# A nanobody against a DUF4242 domain-containing protein

The target is a DUF4242 domain-containing protein from Arenimonas sp. SCN 70-307.

Target sequence: MPQYLIEREIPGAGSMSGEQLRDASRHSNDVLAQLGPEIQWVHSYVAGDKIYCVYNAPSEDLIRSHAEKSGFPANRITPVSAVINPATAK

Starting nanobody, numbered sequentially like the target: QVQLVESGGGLVQAGDSLRLSCAASGRTFSIYFMGWFRQAPGKERERVASILIILDFTDYADSVKGRFTISRDNAKRTLYLQMNTLKPEDTAVYYCAAKGPRDNYYWGQGTQVTVSS

Co-folded model of the target and the binder:
Amino acid sequence: MPQYLIEREIPGAGSMSGEQLRDASRHSNDVLAQLGPEIQWVHSYVAGDKIYCVYNAPSEDLIRSHAEKSGFPANRITPVSAVINPATAK
Amino acid sequence: QVQLVESGGGLVQAGDSLRLSCAASGRTFSIYFMGWFRQAPGKERERVASILIILDFTDYADSVKGRFTISRDNAKRTLYLQMNTLKPEDTAVYYCAAKGPRDNYYWGQGTQVTVSS
């Protein structure tokens, strides 16, 4: 299944409280439940003025549908070509 | 398809307060972000305050933190900026802005705020 990186421009995102992050996560999960099992949230990084989300989905269109229903921005959606880590060197 | 109209600007003295209003009309239910921006003569437009609508999450430029408060009345489709302890450096044209899912900004025409010493 294709994987995508979504950049969400949210001024001050890195200062969100744990409660705000839990609320954002709950809301995203509610929308994902409505869209069905073909779109899967893997994890996100919250830093600076952005949230960087990693999703598995069959297409970019389904990722944009999630954003529209959830009320979160999806400023850039980029197919992930590879995931690397220290073990990749072996 | 969103129109924004600012009001509440004027001439005030340093230390005074003003409250700006922005009336939104059109397809406002699709907007995910609203904010206040300002532009002083010879300077670039800068973000002053913003709100992520779904979470009611607010953020402020450092220069206005503790002095300015953004708020929204969803029933009246109005965005507010309460500006306290105004300084001459706050003098600018203030713009209301909104952003929809296609990442396009809608802008108001602006309201002048002038703070004299």
């Amino acid at each position: 299944m294709p994987q995508y990186l979504i950049e969400r421009e949210i001024p001050g995102a890195g200062s969100m409280s744990g409660e705000q992050l839990r609320d954002a996560s709950r809301h995203s999960n509610d929308v994902l439940a409505q869209l069905g099992p073909e779109i899967q949230w893997v994890h996100s990084y919250v830093a600076g003025d952005k949230i960087y989300c990693v999703y598995n989905a069959p297409s970019e269109d389904l990722i944009r549908s999630h954003a529209e229903k959830s009320g979160f921005p999806a400023n850039r959606i980029t197919p992930v070509s590879a995931v690397i880590n220290p073990a990749t060197a072996k | 398809q969103v129109q924004l109209v600012e009001s509440g600007g004027g001439l005030v003295q340093a230390g005074d307060s003003l409250r700006l209003s922005c009336a939104a009309s059109g397809r406002t239910f699709s907007i995910y972000f609203m904010g206040w921006f300002r532009q002083a003569p010879g300077k670039e437009r800068e973000r002053v305050a913003s709100i992520l609508i779904i979470l009611d999450f607010t953020d402020y430029a450092d220069s206005v933190k503790g002095r300015f408060t953004i708020s929204r009345d969803n029933a009246k489709r109005t965005l507010y900026l309460q500006m306290n302890t105004l300084k001459p450096e706050d003098t600018a044209v203030y713009y209301c802005a909104a952003k929809g899912p296609r990442d396009n900004y809608y802008w108001g025409q602006g309201t002048q705020v002038t703070v004299s010493s």

All structures and changes in binding described here are predictions, not measurements.

## CDR2 and the target helix

The first variant is I54→V + L55→I. In the binder's CDR2, I54 rests on target H27, G71 and F72, and L55 on D23, A24 and F72. Computed against the starting design, the pair is positive for binding and becomes the template, the design on which later variants build. V54 keeps the same partners, while I55 lets go of F72. Compact, β-branched side chains may fit this surface better, though neither substitution is tested alone.

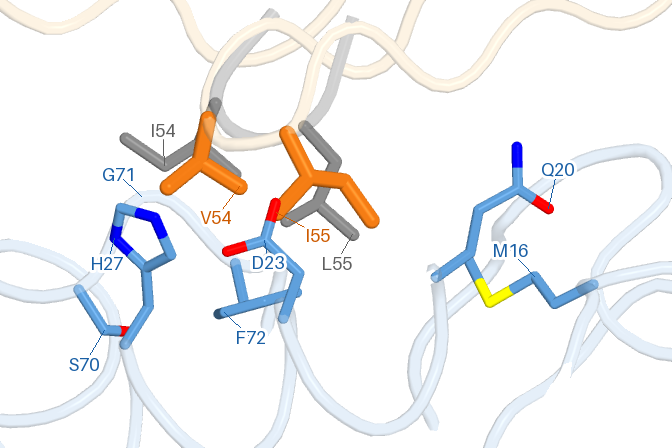
I54→V + L55→I near target D23, H27 and F72, with old side chains gray, new ones orange and target residues blue. Here and below, any dashes link polar atoms that lie close in one sampled model; only those that persist from model to model count as bonds in the text.

Next comes Y32→I + I55→P + D59→T. Y32 lies against target G71 and P73, I55 against D23 and A24, and D59 against P11 and G12. This variant is predicted to lose much of its affinity. No reliable complex emerges; proline may distort CDR2, but the cause cannot be assigned.

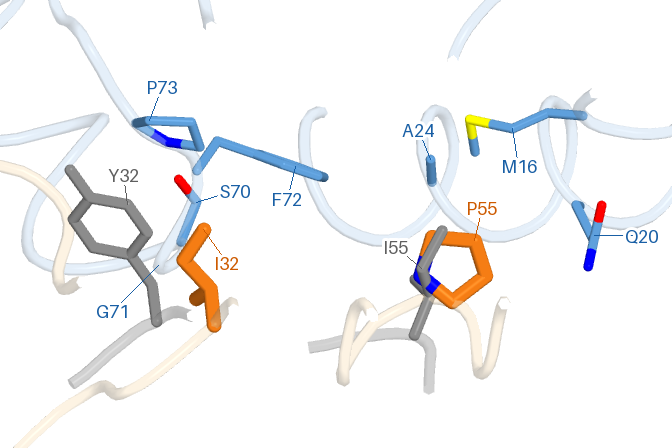
I55→P and Y32→I near target A24, G71 and P73.

## CDR1, CDR2 and the target loops

Consider F57→Y + P101→S. F57 covers target I10, G12, M16 and Q20, while P101 only grazes E68. The pair worsens predicted binding. S101 stays peripheral, and Y57 hydrogen-bonds to the G12 backbone but leaves I10. Accommodating the hydroxyl may draw the ring off a useful nonpolar contact.

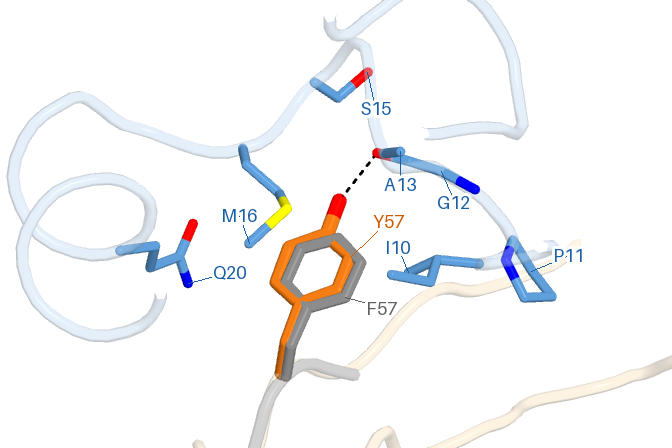
F57→Y beside target I10, G12, M16 and Q20.

Y32→S + F33→Y alters the CDR1 rings that meet target G71 and P73, and P11, respectively. The variant shows poorer modelled binding. Y33 stays on P11, but S32 misses P73 and binder V54 loses G71. Binder P101 now reaches target A67 and E68, apparently without making up for the thinner packing.

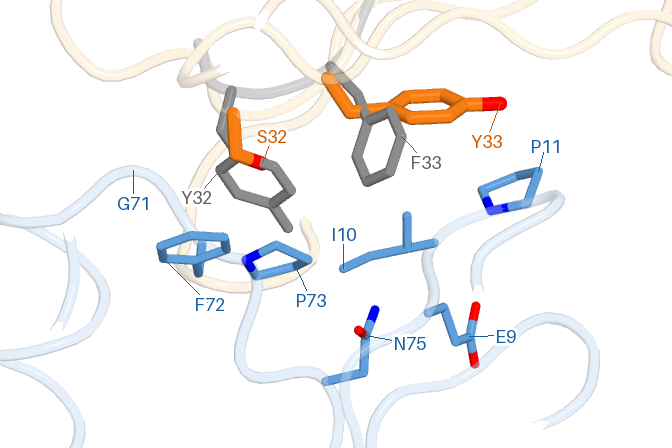
Y32→S + F33→Y near target P11, G71 and P73.

Y32→A + F57→Y removes the ring over target G71 and P73 and adds a hydroxyl to the one over I10, G12, M16 and Q20. The binder is predicted to be looser than the template. A32 retains only P73, and Y57 again trades I10 for the G12 hydrogen bond. A new bond from binder S30 to the target's E68 backbone seems insufficient compensation.

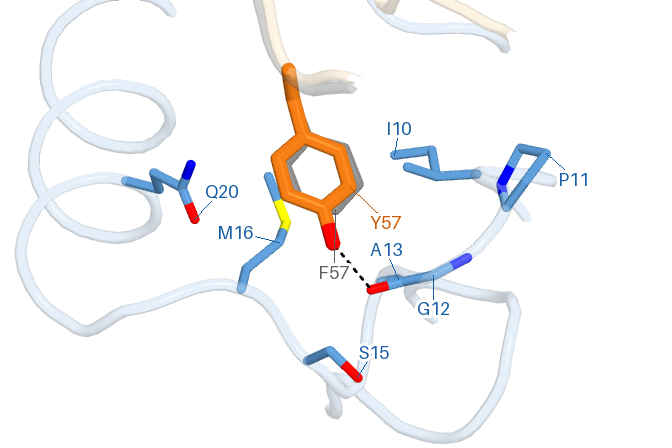
F57→Y near target I10, G12 and Q20.

Y32→D + F57→Y replaces the same rings, on target G71 and P73 and on the I10 patch. The computed result is about flat for binding, and the template stays. D32 keeps both partners, and Y57 sits as before. Binder K99 loses its salt bridge to target E9 and D59 leaves G12, but R102 pairs with target E68, P101 touches it too, and I55 reaches H27. These gains and losses may roughly cancel.

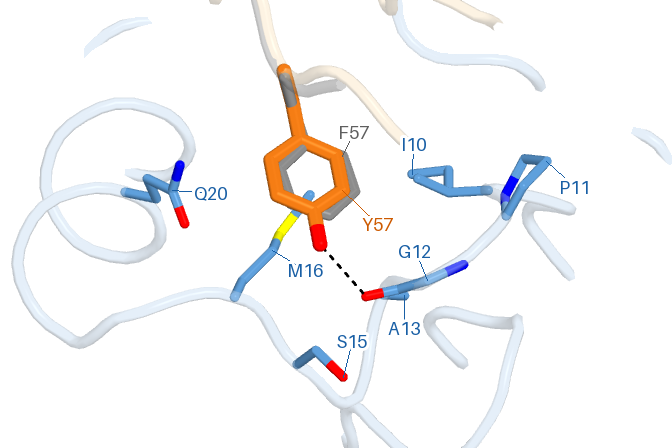
F57→Y against target G12, M16 and Q20.

## CDR3 and the target strands

In F57→Y + G100→T + D103→G, the starting ring covers the target's I10 patch, G100 has no steady partner, and D103 packs against and hydrogen-bonds to target N75, despite the like charge of nearby E9. The variant is expected to lose affinity heavily. T100 finds no lasting contact, Y57 leaves I10, and G103 scarcely reaches N75. The lost hydrogen bond plausibly matters more than the relieved repulsion.

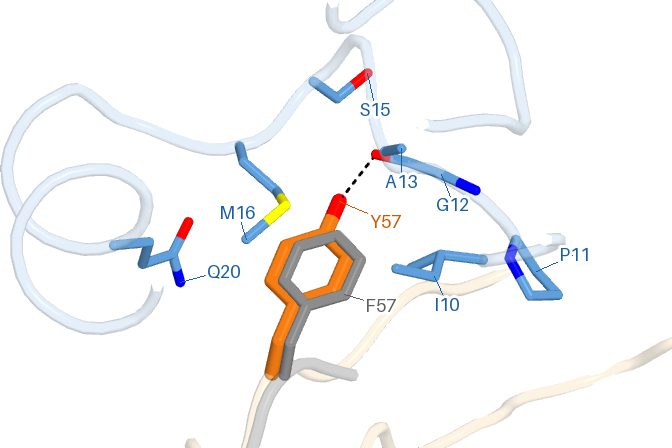
F57→Y with target I10, G12 and M16.

Take I55→Y + D103→S, at the contacts with target D23 and A24 and with N75. Predicted binding worsens greatly. Y55 lies on A24, H27 and F72, while binder V54 loses H27 and F72 and L52 loses F72, suggesting that the ring displaces its neighbours. S103 only brushes E9 and N75. New contacts from binder Y32 to the E9 backbone and F57 to target S15 do not rescue it.

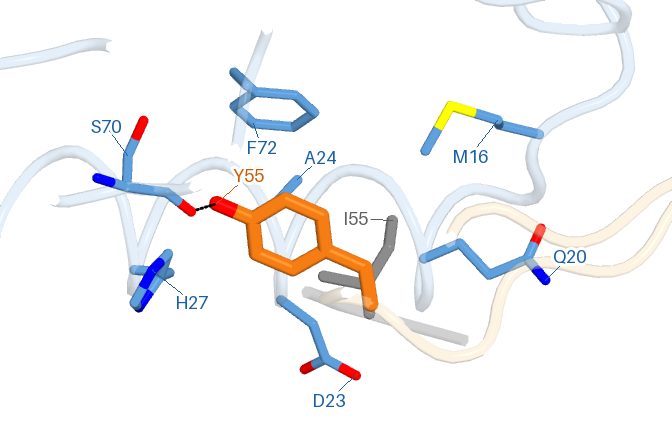
I55→Y near target A24, H27 and F72.

F33→L + F57→K + D103→Y changes the residues on target P11, the I10 patch and N75. It shows weaker computed binding. L33 keeps P11, though binder R47 loses it. Y103 spreads over target P73, A74 and N75 and bonds to the A74 backbone. K57 hydrogen-bonds to S15 but packs only on M16, and that reduced coverage is a likely cost.

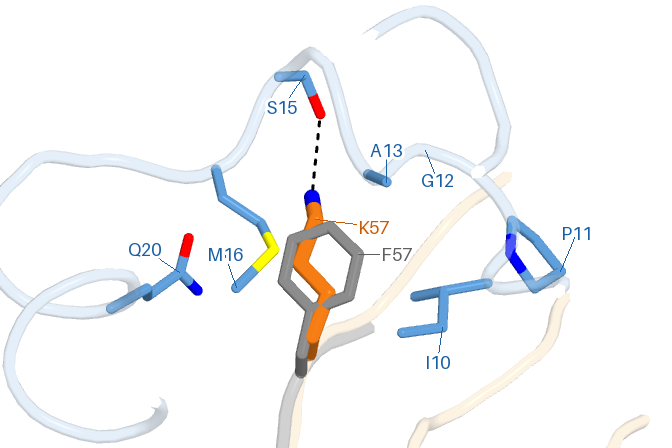
F57→K near target S15 and M16.

## CDR2 between the P11 loop and the helix

With F57→Q + D59→E, the ring on target I10 and M16 turns polar and the acid beside P11 and G12 lengthens. The prediction is a far looser binder than the template. There is no dependable pose to inspect, though glutamine would be a poor replacement for a broad nonpolar face.

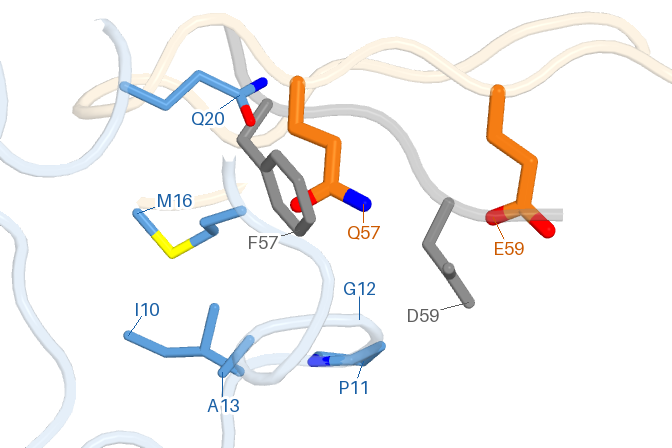
F57→Q + D59→E near target I10, P11 and G12.

Y32→S + F33→Y + F57→A changes the rings on target G71 and P73, on P11, and on the I10 patch. Computed against the template, it is strongly negative for binding. S32 holds only P73, Y33 keeps P11, and A57 hardly reaches Q20. Binder I55 gains Q20 as V54 loses G71. The same CDR1 pair cost less by itself, which points to the missing F57 ring.

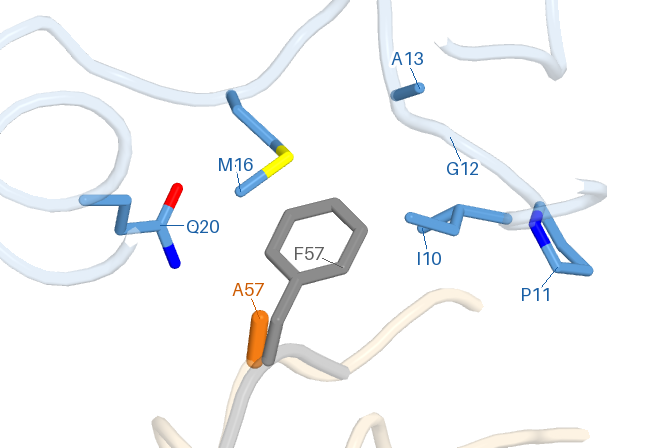
F57→A facing target I10, M16 and Q20.

V54→W + I55→R + F57→L reworks the CDR2 surface that spans target H27, G71 and F72, then D23 and A24, then the I10 patch. It is predicted to lose a great deal of affinity. The variant has no convincing placement, so crowding by tryptophan and arginine is only a conjecture.

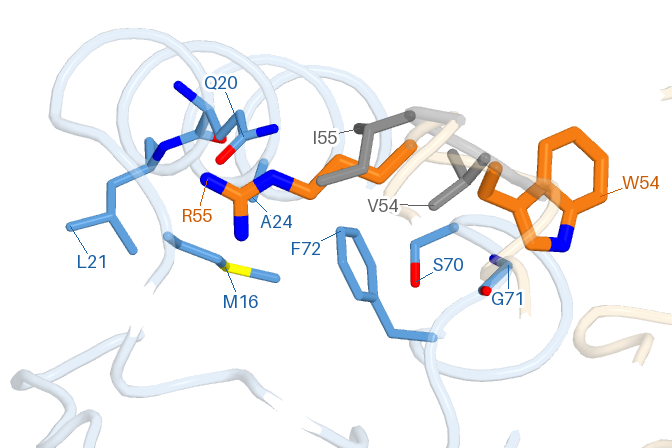
V54→W and I55→R laid onto the earlier design's pose, near target A24, G71 and F72.

Now consider D59→I + D103→N, which removes the acids beside target P11 and G12 and beside N75. It tends to worsen modelled binding. I59 keeps the same partners, whereas N103 loses the hydrogen bond and is left just touching N75. Similar size may not be enough to reproduce the aspartate's interaction.

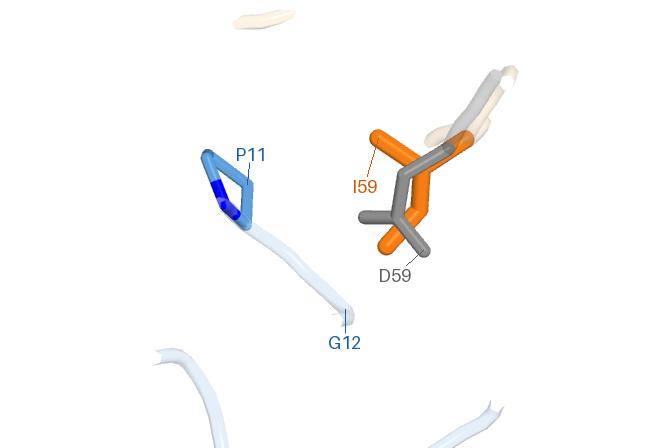
D59→I beside target P11 and G12.

## The three CDRs around F72 and P11

Y32→R + I55→L replaces the residues on target G71 and P73 and on D23 and A24. This variant shows poorer predicted binding. R32 keeps G71 and bonds to the backbone of target A67, E68 and F72, but leaves P73; L55 regains F72 at the expense of D23. The added hydrogen bonds may not repay the cost of confining and desolvating an arginine.

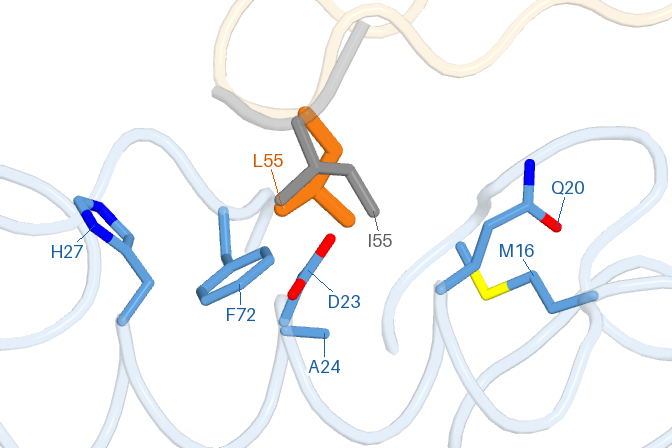
I55→L near target D23, A24 and F72.

L52→V + F57→Y + D103→Q shortens the leucine that bridges target I10 and F72 and alters the contacts with the I10 patch and N75. The binder is predicted to be much looser. Its position on the target is uncertain, so contacts cannot explain the loss.

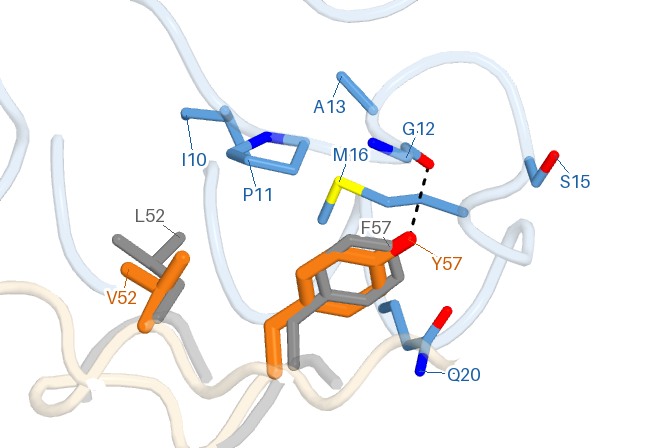
F57→Y and L52→V near target I10, G12 and M16.

Y32→S + F57→Y + D103→G again involves the residues on target G71 and P73, the I10 patch and N75. The computed effect on binding is sharply negative. S32 keeps only P73, Y57 exchanges I10 for the G12 bond, and G103 all but leaves N75. Binder P101 gains target A67, E68 and a backbone bond to A74, apparently too little in return.

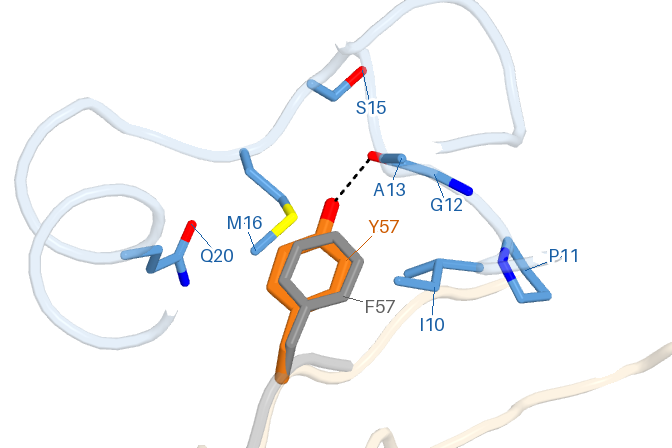
F57→Y beside target I10, G12 and Q20.

F57→Y + D103→G changes just the ring on the target's I10 patch and the aspartate on N75. It is expected to give up much of the template's affinity. Y57 and G103 behave as before, so the earlier large losses need neither T100 nor S32. Since Y57 variants that keep D103 fare less badly, the glycine is the likelier main cause.

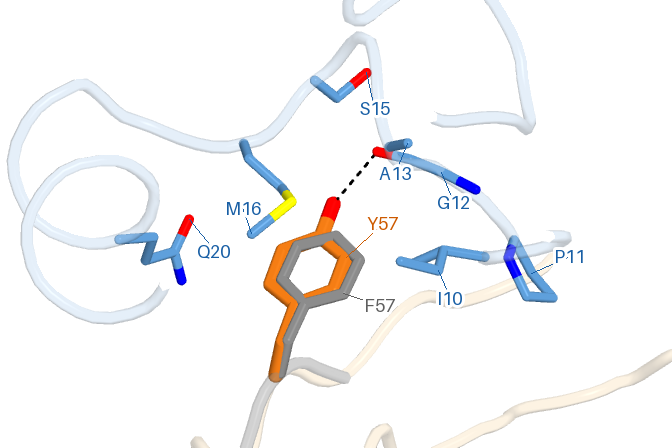
F57→Y near target G12, S15 and M16.

Consider F33→Y + F57→W, enlarging the rings on target P11 and the I10 patch. Predicted binding falls steeply. Y33 keeps P11, and W57 hydrogen-bonds to Q20 but leaves I10. Binder Y32 and K99 make additional contacts with target E9, yet R47 and D59 lose P11 and L52 loses F72. The extra bulk probably shifts the binder on its site.

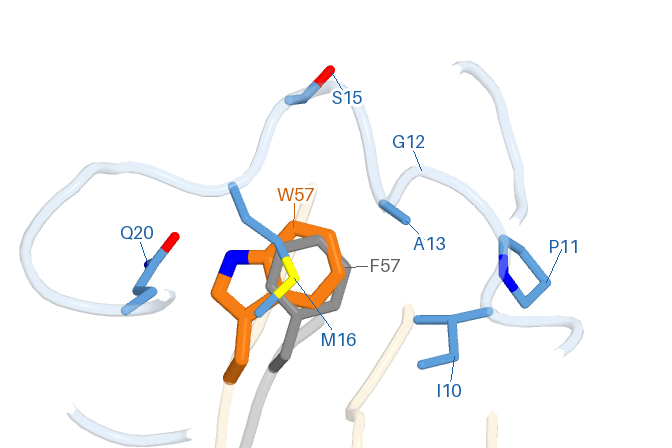
F57→W near target G12, M16 and Q20.

Y32→A + F33→I + K99→R replaces the rings on target G71 and P73 and on P11, along with the lysine paired with E9. It shows better predicted binding and becomes the template. A32 touches P73, I33 moves onto I10, R99 keeps the salt bridge, and binder R102 now packs on target R64 despite their like charges. A slimmer CDR1 may seat more closely, but no substitution is isolated, and A32 also appeared in a weaker variant.

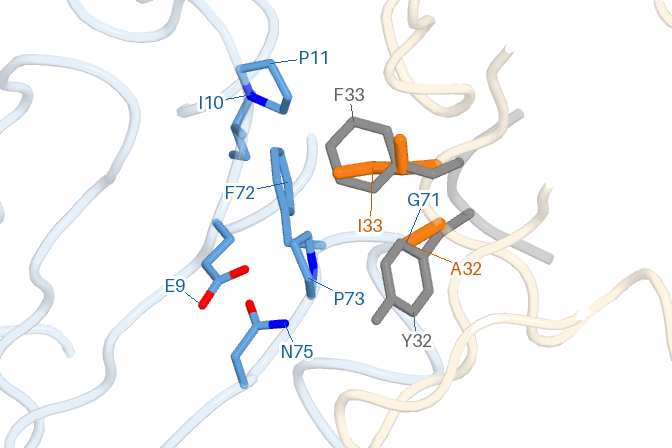
F33→I and Y32→A near target I10, P11 and P73.

## What the target asks of a binder

The best design carries Y32→A + F33→I + I54→V + L55→I + K99→R and is predicted to bind better than the start, in a confidently modelled complex.

Final sequence: QVQLVESGGGLVQAGDSLRLSCAASGRTFSIAIMGWFRQAPGKERERVASILIVIDFTDYADSVKGRFTISRDNAKRTLYLQMNTLKPEDTAVYYCAARGPRDNYYWGQGTQVTVSS

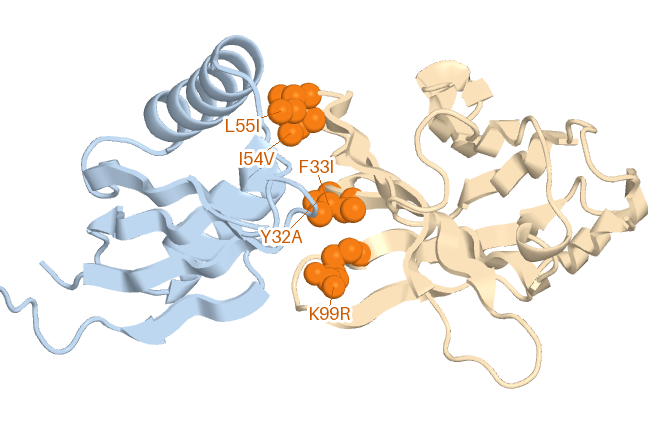
The final complex, with the target pale blue, the binder pale orange and side chains that differ from the start as orange spheres.

The predictions favor a nonpolar CDR2: L52 between target I10 and F72, compact V54 and I55 along the helix and the F72 loop, and phenylalanine at 57 across I10, G12, M16 and Q20. Binder R47 and D59 flank target P11. CDR1 can do without aromatic rings, with A32 on P73 and I33 on I10, at least alongside R99. In CDR3, the predictions favor a positive side chain at 99 for target E9 and aspartate at 103 for N75.

They disfavor variants with bulky residues at 54 or 55, proline at 55, or a replacement for D103. No variant that replaces F57 improves predicted binding, and extra hydrogen bonds are generally a poor trade for lost packing. Because every variant combines substitutions, these preferences for single positions remain inferences.